Designing a minibinder against an Activator of Hsp90 ATPase homologue domain

The target is the Activator of Hsp90 ATPase homologue 1/2-like C-terminal domain-containing protein. Its site spans strands, loops and short stretches of helix, mixing aromatic and polar side chains.

Target sequence: MATNISTILLNASLEKVWNTLTQPELVKQWQYGSDLITDWKIGNEIRFRNEWEGQVFEQWGTVLEVIPNQKIKYSLFFPRPELEDKPENYFIMSYILSEENHKIKLEIVQEDNRPGAAQEKPQDEQNPILQGLKTLIES

Starting binder, a helical protein of 89 residues: DKEFNKQVLFVINSAIQDLFVGHSNISEEKVKELFKEKGLEKEFDKYLSLKKKLVEALKNSKNPKDIKDKFSKEEWLEAYKFLKIIYER

Modelled complex:
């Protein structure tokens, strides 16, 4: 098992941070064009969809926890050849918001139990996706 | 070509997953060990080069699907081949 944590500090309102993490039109901007499809209701599906040149690639899972302006948790399956669609092959993703030093602290936590899971160094805004997210939120 | 476009889309989404919040599903050191075990030590440097090129292309594009022309067909097919080796370990 690996637990991978990314942390950024954001100079923006809590509402703007929350909306950027949850609204499909904003998620599309920081997740490289992925279409987020969900109603954010616990037990319902969450899906990320990419379409290109007539081909479709999707990741899917279940909404596990939603605490407005504080926390989101969902499972996520990245399909690949010969990987069975079973609970042990899902990521568990969490977005956790708190206040730190008069800014909004965002932690993105991935729990990975898949075969060959890698433990990575903690990430911050030097990561390109997190940098794009921070720029979008603070613009 | 439907099959080629499907492979490109898979490579792109695999790269986005590796970049998303800094999470990857296999360490570079383990990929090197895997390639050595399969007699592919010389291909490991090519794998690293393609991965670096793909990451840089993604960083410079708002729509990662627009990066298709930045790689040759051969480069896309090699990237797909390397991902298959990793995923089928």
């Amino acid at each position: 098992m690996a637990t991978n944590i990314s942390t950024i500090l954001l100079n923006a309102s809590l509402e703007k941070v929350w909306n950027t993490l949850t609204q499909p039109e904003l998620v599309k901007q920081w997740q490289y064009g992925s279409d987020l499809i969900t109603d954010w209701k616990i037990g319902n599906e969450i899906r990320f969809r990419n379409e290109w040149e007539g081909q479709v690639f999707e990741q899917w899972g279940t909404v596990l926890e939603v605490i407005p302006n504080q926390k989101i948790k969902y499972s996520l399956f990245f399909p690949r050849p010969e990987l069975e669609d079973k609970p042990e092959n899902y990521f568990i993703m969490s977005y956790i918001l708190s206040e730190e030093n008069h800014k909004i602290k965002l932690e993105i936590v991935q729990e990975d139990n898949r075969p060959g899971a890698a433990q990575e160094k903690p990430q911050d805004e030097q990561n390109p996706i997190l940098q794009g997210l921070k720029t979008l939120i603070e613009s | 070509d439907k099959e080629f476009n499907k492979q490109v889309l898979f490579v792109i989404n695999s790269a986005i997953q590796d970049l998303f919040v800094g999470h990857s599903n296999i360490s570079e050191e383990k990929v090197k060990e895997l390639f050595k075990e399969k007699g592919l030590e010389k291909e490991f440097d090519k794998y690293l080069s393609l991965k670096k090129k793909l990451v840089e292309a993604l960083k410079n594009s708002k729509n990662p699907k627009d990066i298709k022309d930045k790689f040759s067909k051969e480069e896309w097919l090699e990237a797909y081949k390397f991902l298959k080796i990793i995923y089928e370990r």

All structures and outcomes here are computed predictions, not measurements. Each trial edits the baseline, the best design so far, and an edit carries forward only if its design becomes the new baseline.

Trial 1, H23Y/S61Y, leaves the ranking about the same. In a binder loop, H23 packs against target N4 and hydrogen-bonds to Q110. Tyrosine instead packs against target F91 and hydrogen-bonds to R114 and the F78 backbone, an apparently even trade. Binder position 61 only grazes target Y32 either way.

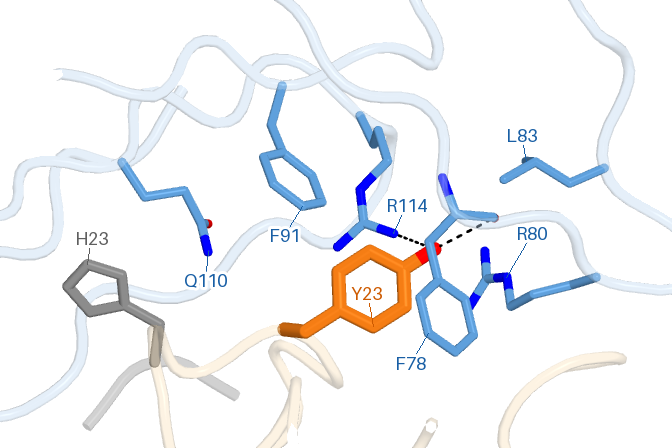
H23Y near target F78, F91, Q110 and R114, with the old binder overlaid on the new pose, the old side chain gray, the new orange and target residues blue. In every panel, a dashed line is a polar contact in that particular model; some don't hold up in repeat predictions, and the text doesn't count them.

In trial 2, S14Q/K59L ranks lower. Binder position 14 stays peripheral, brushing target R80 instead of F78. In the binder's third helix, leucine loses the lysine's charge but still rests on target P128. These contacts do not explain the decline.

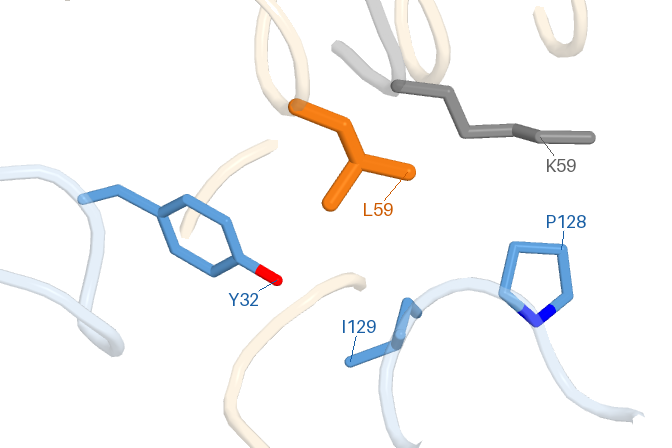
K59L with target Y32, P128 and I129.

Trial 3 makes K2A/K65R, with no appreciable effect. Binder position 2 hardly reaches target Q55 before or after. In the fourth helix, arginine lies against target W52 as lysine does, preserving a long, positive side chain beside the ring.

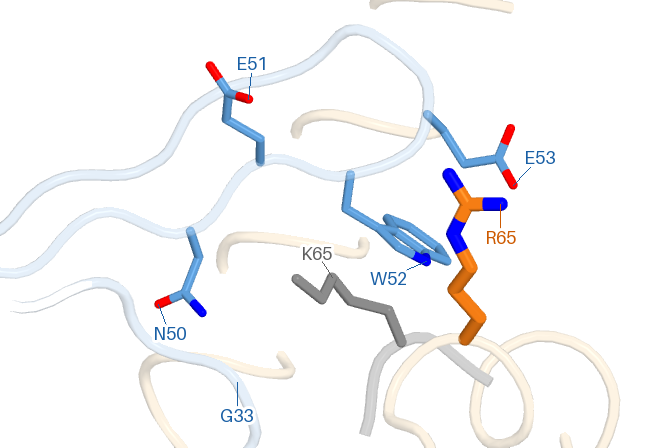
K65R with target N50, W52 and E53.

K65M, in trial 4, also ranks level with the baseline. Methionine keeps the packing on target W52 without a charge, suggesting that the charge is dispensable.

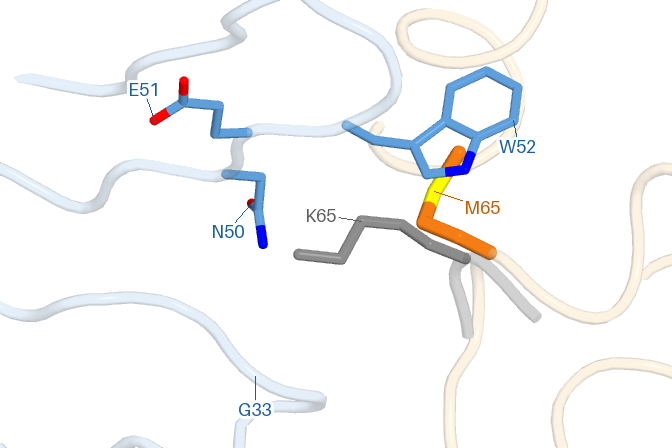
K65M with target N50, E51 and W52.

With I16M in trial 5, the ranking holds steady. Both hydrophobic side chains pack from the binder's first helix against target Y32, which seems to accept a branched or unbranched partner.

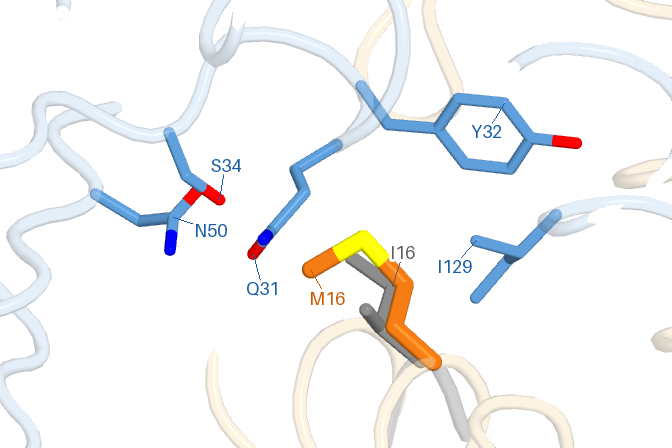
I16M with target Q31, Y32 and I129.

Trial 6, F20L/L58I, is more likely to bind, by the model, and becomes the baseline. Binder F20 packs among target W30, M93 and I129. As the pose shifts, the smaller leucine meets target I108 and L130, and its backbone hydrogen-bonds to S6. Binder position 58, previously at the fringe of target Y32, now packs against it and hydrogen-bonds to its backbone. The new seating may help, but neither edit can be credited alone.

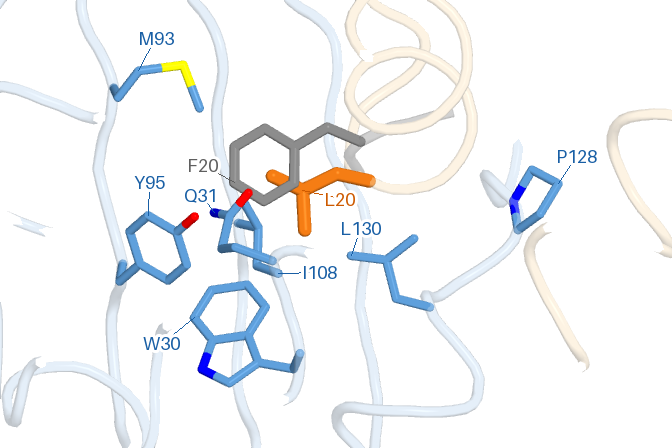
F20L with target W30, M93, I108 and L130.

In trial 7, L19K/V21L ranks far lower. Binder L19 packs against target L130; lysine loses that contact, though it makes a backbone hydrogen bond to target N127. The larger residue at binder position 21 exchanges target I108 and Q110 for M93, and the pose shifts. A charge beside a hydrophobic patch, crowding at 21, or both could be responsible.

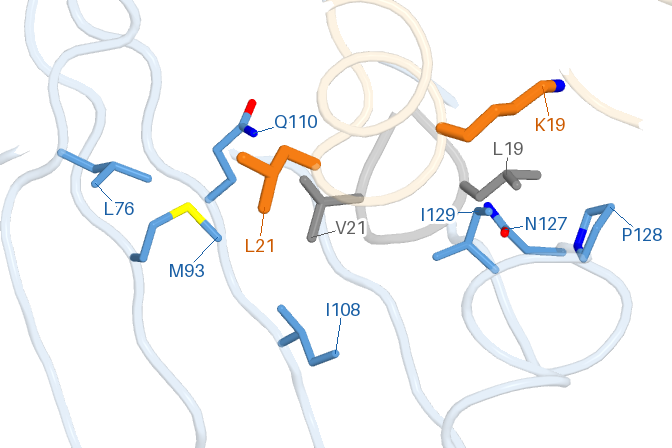
L19K and V21L with target M93, I108, Q110 and N127.

Trial 8 introduces P64I, which ranks higher and carries forward. Proline in the binder's fourth helix touches target W52, while isoleucine reaches N50 as well. Binder N13 regains a hydrogen bond to target N50 lost in trial 6, and binder L19 and L20 settle against target I129, although binder H23 and N25 lose hydrogen bonds. The branched side chain may support a snugger fit along the interface.

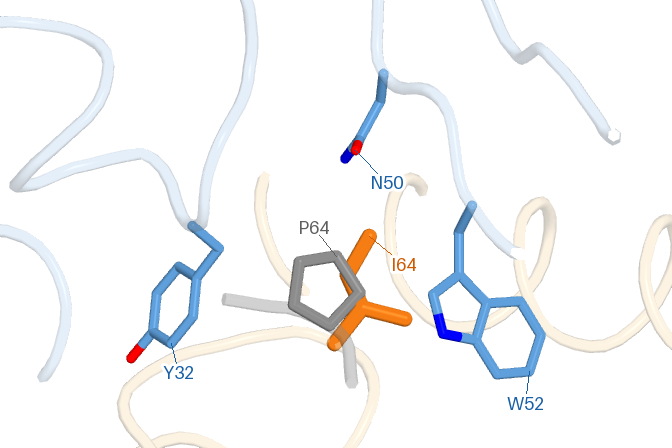
P64I with target Y32, N50 and W52.

N13Q makes little difference in trial 9. The longer amide, midway along the binder's first helix, keeps the packing on target N50, F57 and F78 but loses the hydrogen bond to N50. That bond alone does not appear decisive.

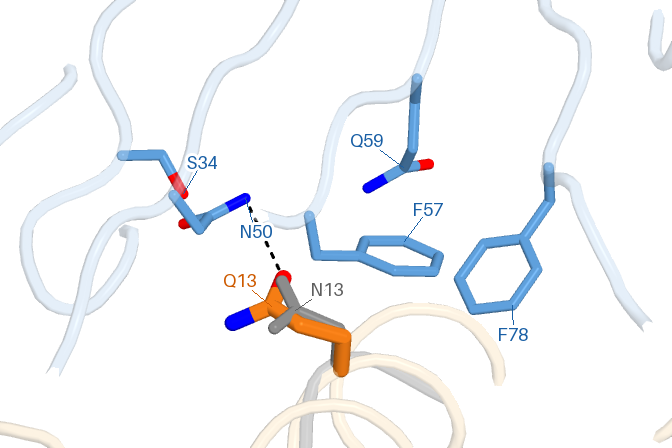
N13Q with target N50, F57 and F78.

Trial 10, N5A/I26L, is less likely to bind, by the model. Alanine at binder position 5 retains target W52 and adds Q55, while loop position 26 remains barely within reach of target E120. Binder R89 comes near target R80, and repulsion between them may contribute, but the edited residues' contacts offer no clear cause.

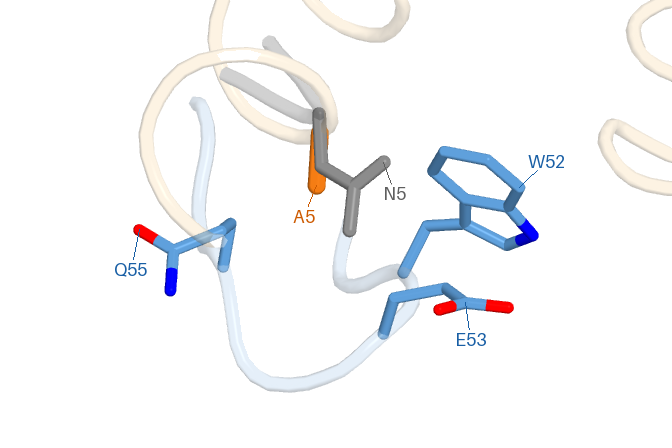
N5A with target W52, E53 and Q55.

In trial 11, Q17N neither raises nor lowers the ranking. The shorter amide still packs from the first helix against target F78, so the extra length seems unnecessary.

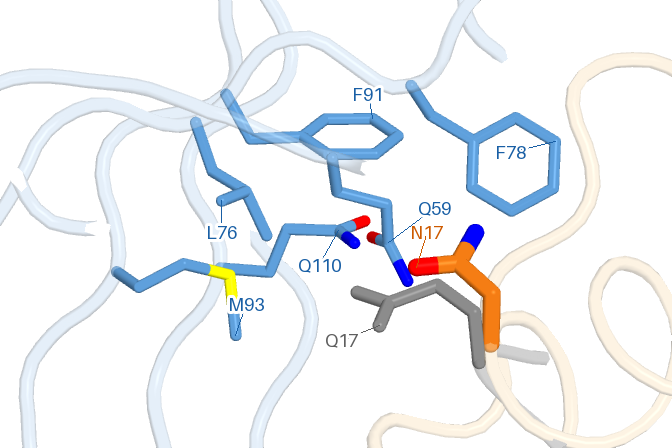
Q17N with target F78, F91 and Q110.

Y87W, in trial 12, ranks about the same. Tyrosine in the binder's fifth helix lies against target R80, and the broader tryptophan also covers P81. Either ring appears to suit this loop.

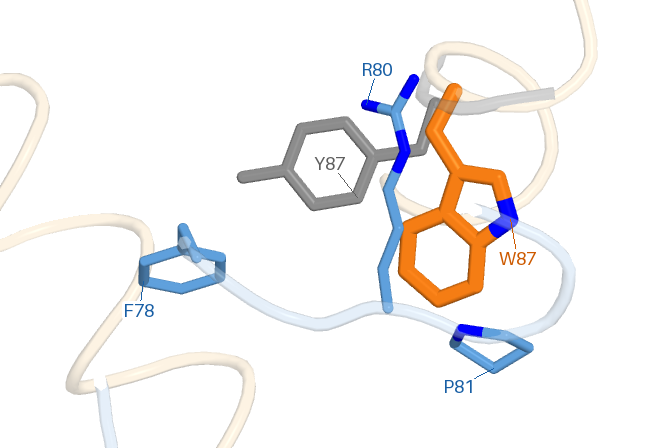
Y87W with target F78, R80 and P81.

Trial 13 combines N5D/L20F/I64L for no net change. Binder D5 keeps target W52 but sits near the similarly negative E53, and binder L64 keeps W52 but loses N50. The restored binder F20 extends beyond target I108 and I129 to W30, M93, Y95 and L130. Gains and losses may cancel, and leucine at 20 is evidently not required.

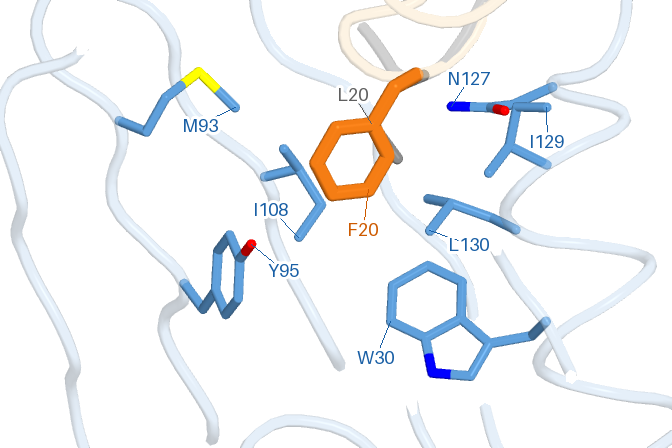
L20F with target W30, M93, Y95, I108 and I129.

Trial 14 makes L20M, and the ranking is essentially unchanged. Methionine keeps target I108, trades I129 for W30 and loses a backbone hydrogen bond to N127. This hydrophobic pocket seems to tolerate several shapes.

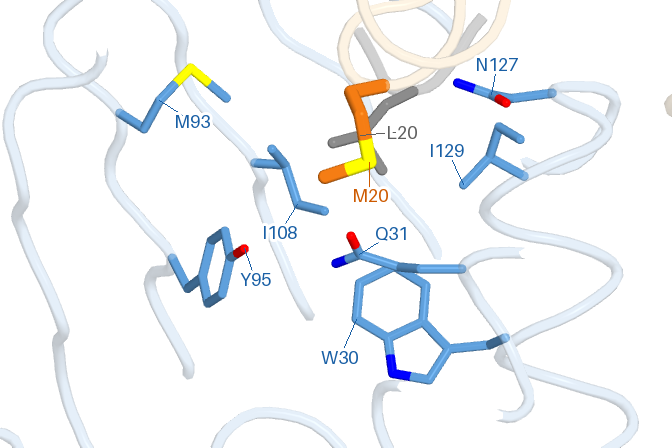
L20M with target W30, I108, N127 and I129.

In trial 15, V8N/L9Y/Y87A is much less likely to bind, by the model. Binder N8 stays on target W52, though it is more polar than valine, and binder A87 loses target R80. Binder L9 lies along target Q55, V56 and F57; tyrosine keeps F57 but turns toward N50 and Q59, hydrogen-bonding to both. Meanwhile binder F10 loses target F57 and F78, and binder N13 loses its bond to N50. The new ring may displace its neighbors, though the other edits could share the cost.

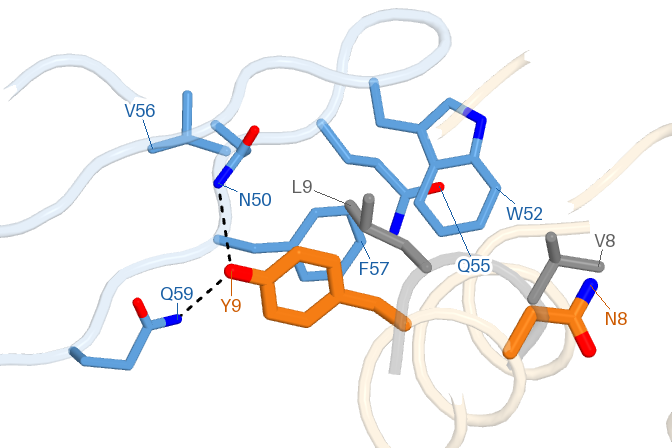
V8N and L9Y with target N50, W52, F57 and Q59.

L9F/F10L, in trial 16, ranks far below the baseline. Like tyrosine, binder F9 leaves target Q55 and V56 for N50, and binder N13 again loses its hydrogen bond. Binder F10 packs against target F57, F78, R80 and P81, whereas leucine only skims P79 and R80. Both the added ring and the lost one are plausible causes.

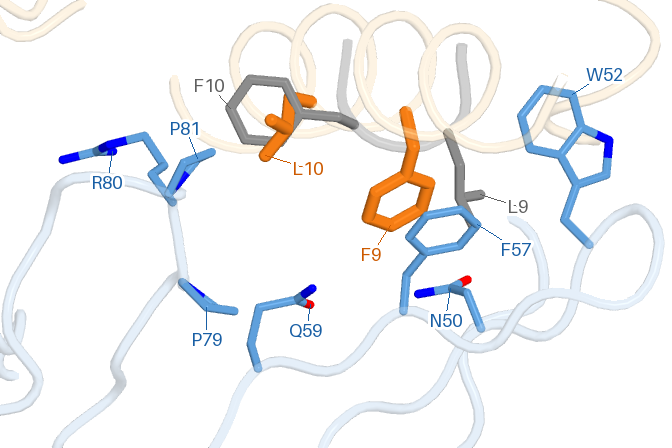
L9F and F10L with target N50, F57, P79 and R80.

Trial 17, N13Q/V21G/H23G, ranks higher and becomes the baseline. Binder Q13 keeps the packing on target N50, F57 and F78, this time with the hydrogen bond to N50. Binder G21 gives up most of valine's contact with target M93, I108 and Q110. Binder H23 scarcely touches target N4 in the preceding baseline, while G23 makes a backbone hydrogen bond to target Q110, and nearby binder N25 gains a bond to target R80. Since N13Q alone is neutral, the gain probably involves one or both glycines, which may let the end of the helix and its loop settle.

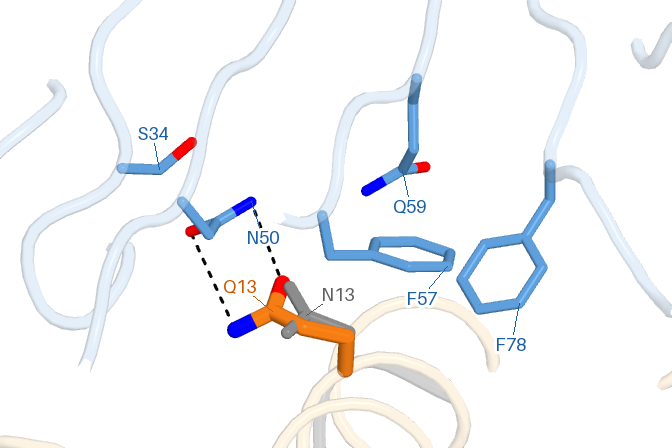
N13Q with target N50, F57 and F78.

This design is the best overall. It carries N13Q/F20L/V21G/H23G/L58I/P64I, ranks far above the start and has a confidently predicted interface.

Final binder: DKEFNKQVLFVIQSAIQDLLGGGSNISEEKVKELFKEKGLEKEFDKYLSLKKKLVEAIKNSKNIKDIKDKFSKEEWLEAYKFLKIIYER

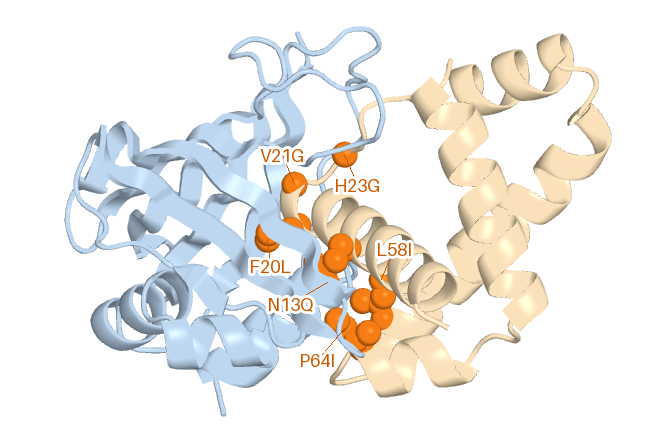
The final complex, with the target pale blue, the binder pale orange and side chains that differ from the start as orange spheres.

Against this target, the predictions favor a binder whose first helix carries most of the interface. Leucine at binder position 9 lies along target Q55, V56 and F57, phenylalanine at 10 meets F57 and F78, and amides of either length at 13 and 17 pack beside F78. Hydrophobic side chains at binder positions 16, 19 and 20 cover target Y32, P128, I129 and W30, with latitude in shape at 16 and 20. The best design pairs glycines at 21 and 23 and adds support from other helices: isoleucines at 58 and 64 against target Y32 and W52, and an aromatic ring at 87 against target R80.

The predictions disfavor designs with a ring at binder position 9, especially alongside a lost ring at 10 or 87, and those combining a charge at 19 with more bulk at 21. S14Q/K59L and N5A/I26L also fare worse. Each warning comes from combined edits, so it applies most firmly to the combination.